# Mutating a minibinder against a flavodoxin-like protein

Our target was a flavodoxin-like domain-containing protein from Actinomycetes.

Target sequence: MKTVAIIYHSSTGNVHQMALAAHTHAEQLGHGVLSTRLPELDDPDATVAAHRKALGDLEAADAVLWGTPGRYGAMSGPMKHFLDQTLPLHQRGALADKYMSTFVSTASNHGGQESTILAFNNVLYHWGAIIVPAGAAGEAQAMPLNGNPYGVSSVSKAQPDAVPTENLEAMKFLVERLLTLVPGE

Starting binder: MRRRRSSAFFVLSEKELKELAELSVDNYTNFEEGRKKYKKFLESSGLDEELIDKYFEALDAGDKEAAVEYYIELYKAYDEIKLEEARRR

Every structure and outcome I describe was computed, and none was measured in an experiment.

## Helix 4 and the contacts with target E27 and Q28

The first trial changed K to R at position 82, in binder helix 4, and was predicted to hurt binding. The lysine had rested against target T3 and L34. With arginine, the binder could not be placed reliably, so the contacts offered no explanation.

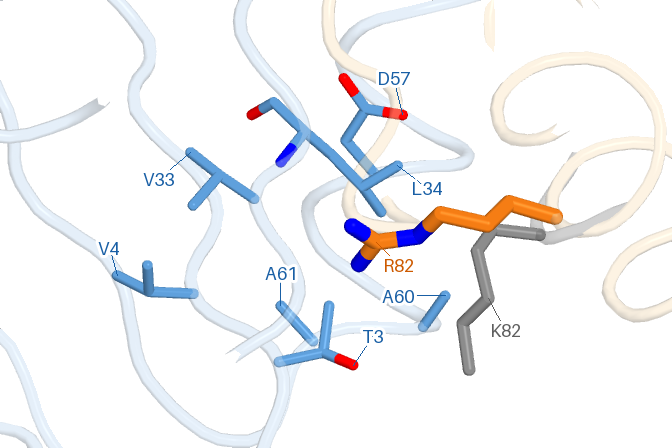
K to R at position 82, overlaid on the earlier pose near target T3 and L34, with the old side chain gray, the new one orange and target residues blue. Here and below, any dashes link polar atoms that lie close in one sampled model; a bond that most other predictions lack is treated as absent in the text.

Trial 2 combined F to D at position 31 with Y to F at position 38, and the modeled variant bound more favorably than the starting design. Loop residue 31 went from lying against target Q28 to hydrogen bonding with it, while residue 38, in helix 2, still touched target E27 without its hydroxyl. Either mutation could have been responsible, and both entered the current lead.

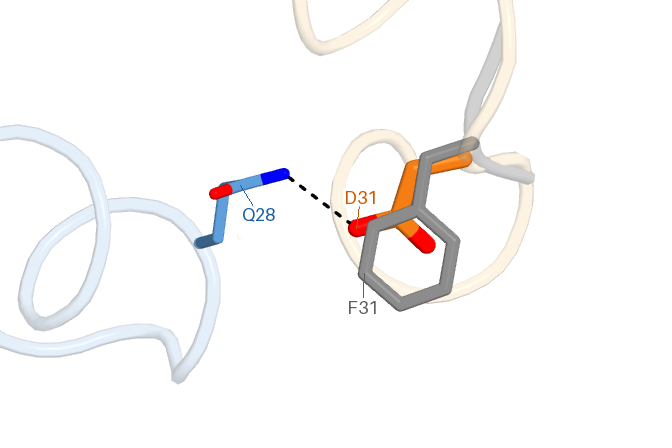
F to D at position 31, beside target Q28.

In trial 3, R to Y at position 89 made a poorer predicted binder than the current lead. This terminal residue only grazed the target near E59 in either form, and binder A86 gained a contact with target G56, so the contacts left the decline unexplained.

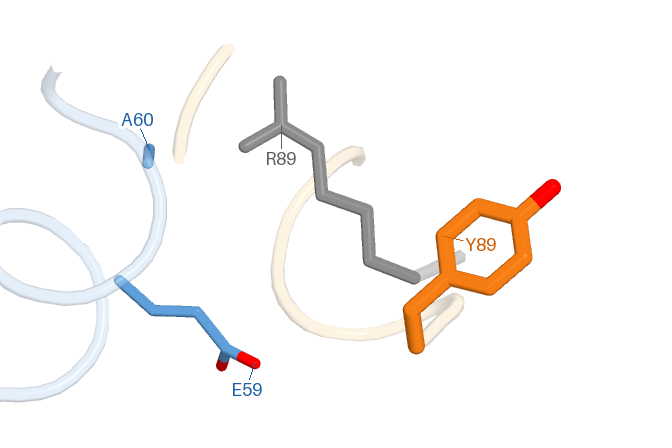
R to Y at position 89, with target E59 and A60.

## Helix 1 beside target H16

Trial 4, E to H at position 19 in helix 1, was expected to make binding weaker. Histidine kept the contact with target L20 but lost glutamate's hydrogen bond to target H16, which suggested that filling the space was not enough.

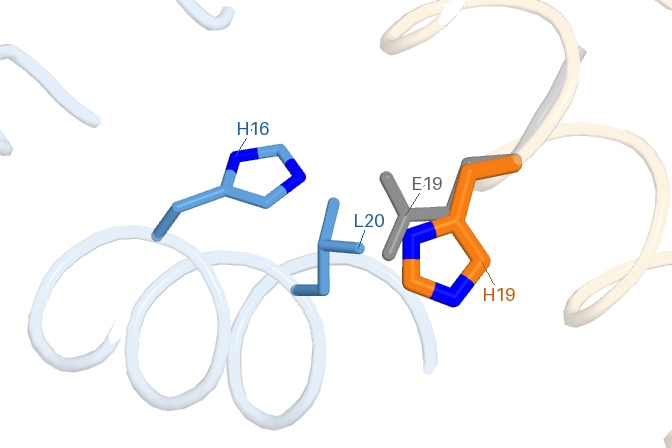
E to H at position 19, with target H16 and L20.

When E to R at position 19 was modeled in trial 5, the complex was greatly destabilized. No dependable arrangement emerged, but arginine, a positively charged hydrogen-bond donor, was plausibly a poor substitute for an acceptor facing target H16. The glutamate stayed.

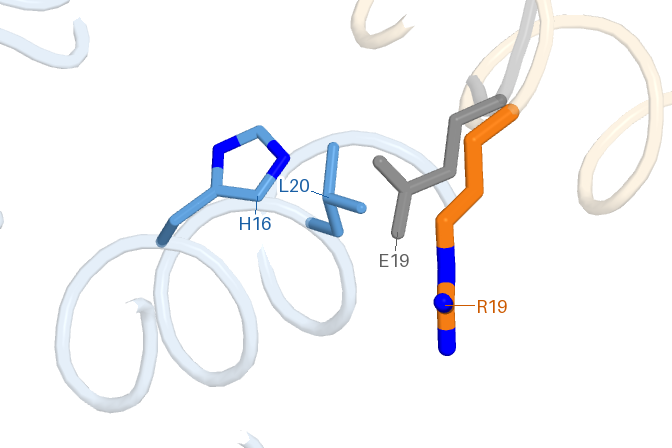
E to R at position 19, with target H16 and L20.

## The helices along target H23 to S35

Trial 6 changed F to M at position 41, in helix 2, and helped predicted binding. Both side chains touched target M1 and G32, but methionine met G30 in place of H31. Binder E19 also gained a hydrogen bond to target Q17. A flexible chain may have fitted this target loop better than a rigid ring, and M41 joined the current lead.

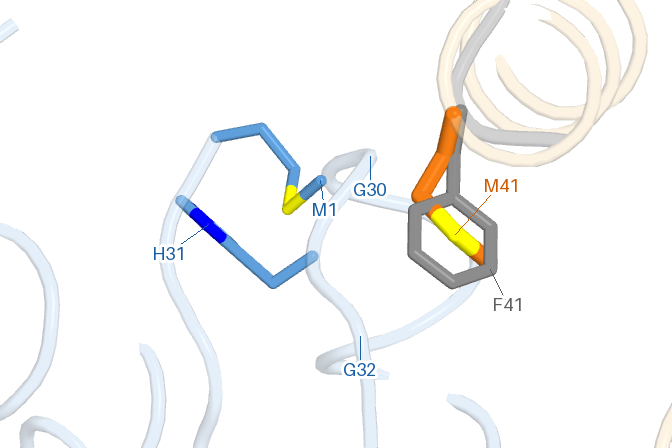
F to M at position 41, with target M1, G30, H31 and G32.

Trial 7 paired Y to W at position 75 with K to L at position 82, and the modeled variant bound far less favorably. In helix 4, tyrosine had leaned on target H23 and hydrogen bonded to the S35 backbone, whereas tryptophan merely brushed H23 and V33. Leucine preserved the contact with target L34, but binder E19 and Y28 lost contacts. The larger ring may have fitted badly, although neither mutation was tested alone.

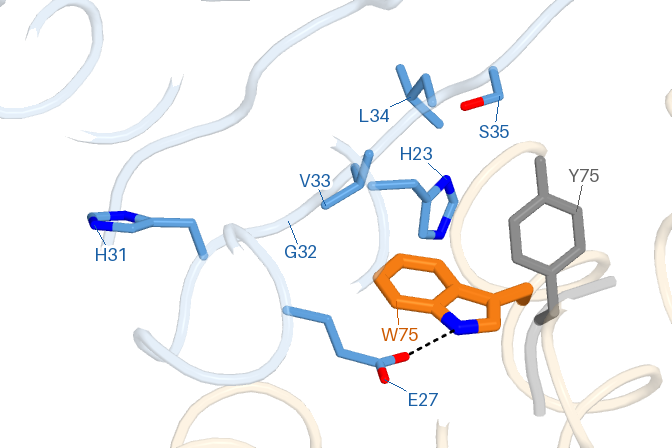
Y to W at position 75, near target H23, V33 and S35.

In trial 8, L to V at position 20 with D to E at position 31 gave a poorer predicted binder. Valine, in helix 1, still reached target L20 and H23. The longer glutamate, however, lost the hydrogen bond to target Q28, as did binder N27. Side-chain length at 31 may have mattered, though valine could have contributed.

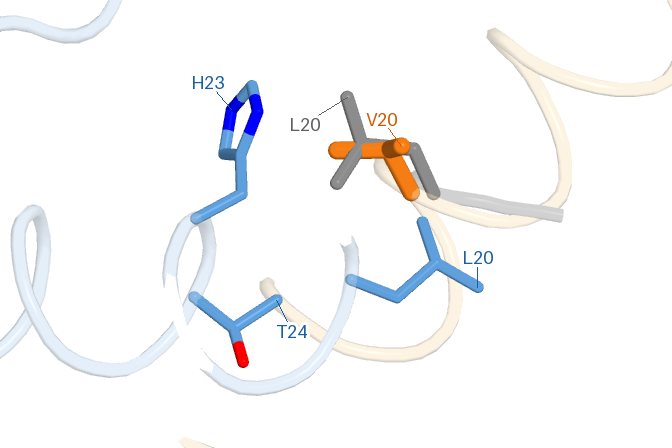
L to V at position 20, with target L20, H23 and T24.

## The N-terminal loop and the helical face

Trial 9 combined V to L at position 11 with L to S at position 83, leaving predicted binding about the same. In the loop, leucine kept valine's contacts with target T36, A50 and K53 but lost a backbone hydrogen bond to R37. In helix 4, serine gave up target G56 and scarcely reached D57. These losses apparently cost little, and the current lead stood.

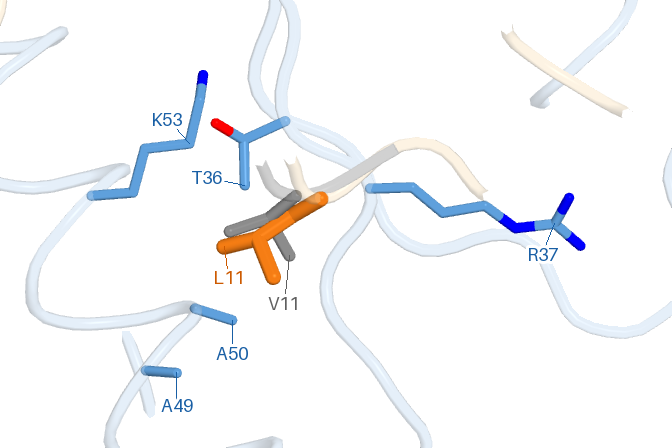
V to L at position 11, with target T36, R37, A50 and K53.

When trial 10 modeled L to Y at position 23, in helix 1, the complex was strongly destabilized. Leucine had touched target L20, and tyrosine reached A21 and T24 as well. But look at its neighbors: binder E19 lost target Q17 and L20, and binder N27 switched its hydrogen bond from target Q28 to T24. The added bulk probably disturbed the surrounding fit.

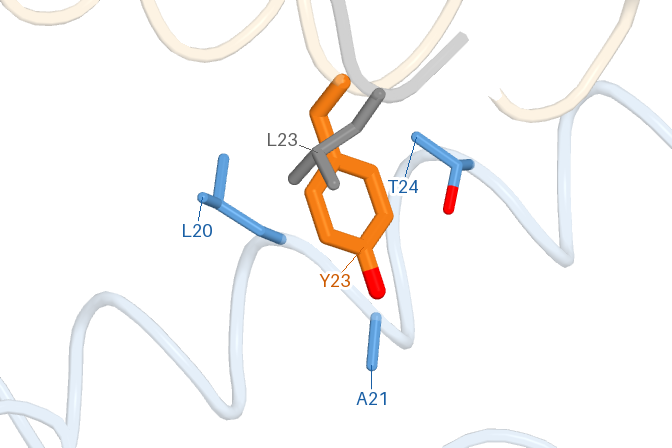
L to Y at position 23, with target L20, A21 and T24.

Trial 11, E to A at position 19 plus K to R at position 37, hurt predicted binding. Alanine lost the hydrogen bonds to target H16 and Q17 and the contact with L20. Arginine, in helix 2, kept lysine's contact with target L29, reached G30 and hydrogen bonded to the Q28 backbone. Those gains seemingly could not offset the losses.

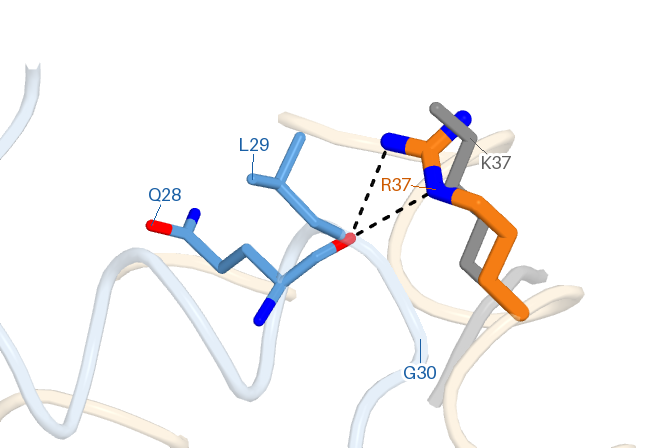
K to R at position 37, with target Q28, L29 and G30.

In trial 12, the variant with V to G at position 11 was computed to bind far more favorably. Glycine gave up valine's packing but kept the backbone hydrogen bond to target R37. Binder F9 now settled against target A50 and K53, and binder L12 against target S35. Removing the side chain may have let the loop seat itself better, outweighing hydrogen bonds lost to target Q17 and S35. This became the current lead.

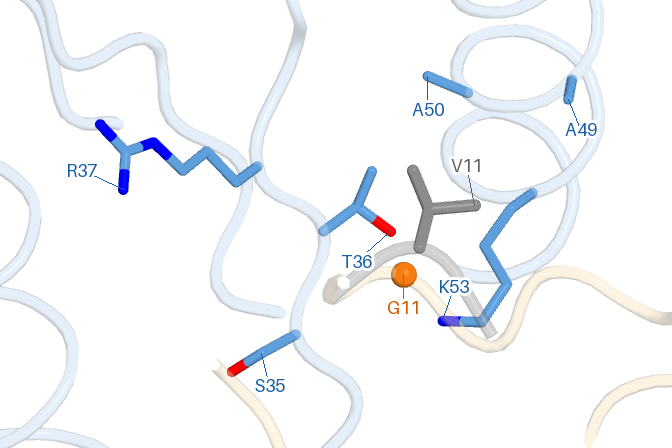
V to G at position 11, near target S35, R37, A50 and K53.

## Helices 2 and 4

Trial 13 tested K to R at position 37 alone and gave a roughly equivalent predicted binder, so lysine stayed. Arginine again kept target L29 and added a hydrogen bond to the Q28 backbone, to no evident benefit. That pointed to alanine as the problem in trial 11, although the current lead had since changed.

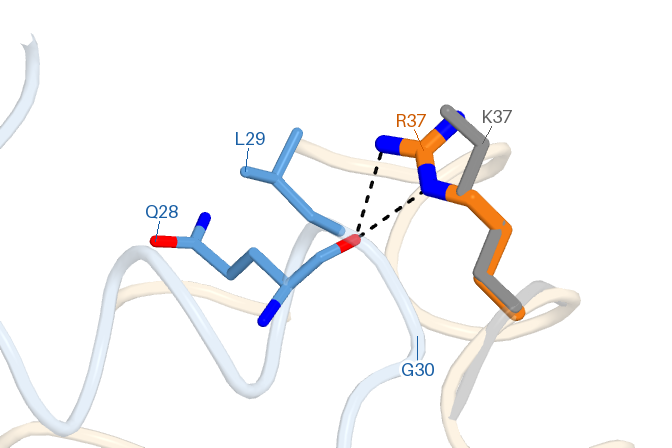
K to R at position 37, beside target Q28, L29 and G30.

Trial 14, F to L at position 38 with L to Y at position 83, was expected to weaken binding. The original residues had touched target E27 and G56, respectively, and neither replacement held a lasting contact. Binder Y28 also moved its hydrogen bonding from the target E27 side chain to the nearby backbone. Lost packing at either position could have explained the result.

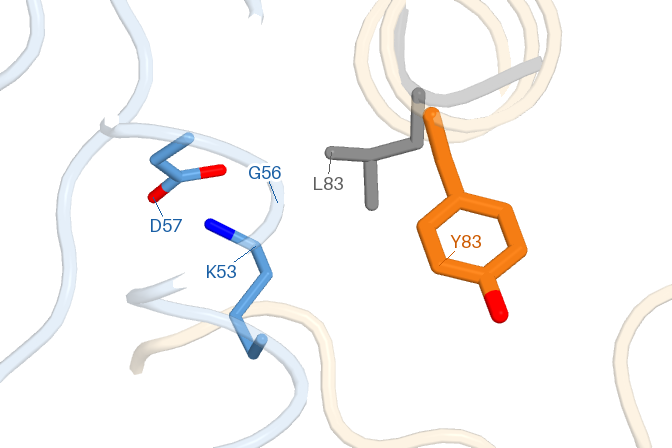
L to Y at position 83, with target K53, G56 and D57.

## The loop beside target K53

When F to V at position 10 was modeled in trial 15, the complex was essentially unaffected. Phenylalanine had only skimmed target S35 and K53. The variant gained a backbone hydrogen bond to K53 and restored binder Y75's bond to target S35, while binder F9 lost its K53 contact. These shifts may have balanced, and F10 was retained.

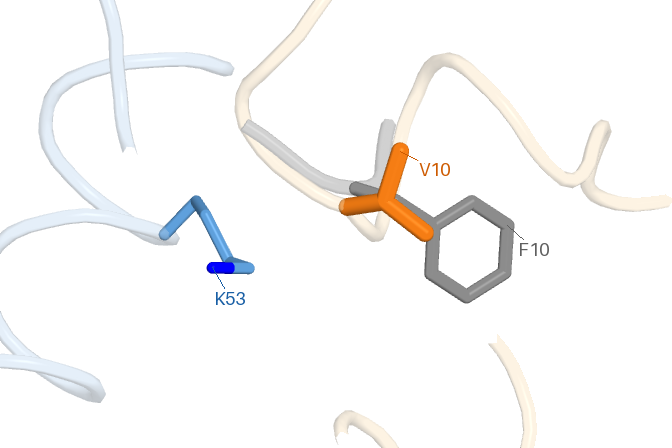
F to V at position 10, beside target K53.

## The whole interface

The best design ranked far above the start in these predictions. It carried V to G at position 11, F to D at position 31, Y to F at position 38 and F to M at position 41.

Final binder: MRRRRSSAFFGLSEKELKELAELSVDNYTNDEEGRKKFKKMLESSGLDEELIDKYFEALDAGDKEAAVEYYIELYKAYDEIKLEEARRR

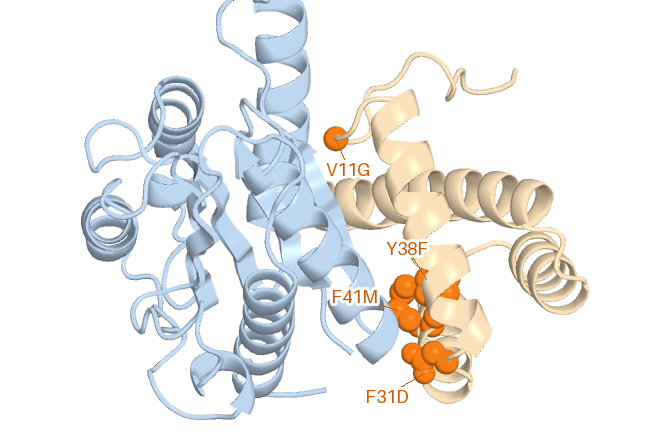
The final complex, with the target pale blue, the binder pale orange and side chains that differ from the start as orange spheres.

So what did this target want? The predictions favored glycine at binder position 11, bonded through its backbone to target R37, with hydrophobic F9 and L12 packing on either side. They favored glutamate at 19 facing target H16, flexible methionine at 41, and short, acidic D31 together with aromatic F38 beside target Q28 and E27.

Other modeled contacts were never tested by mutation. Binder S24, Y28 and Y71 offered hydroxyls to target E27, while binder E16 and D79 formed salt bridges with target R37 and K53.

The predictions argued against replacing binder E19, against tyrosine at 23 or 89, and against arginine at 82. Paired mutations at 75 and 82, 20 and 31, and 38 and 83 also fared worse. Overall, they favored side chains that left room for their neighbors over added bulk.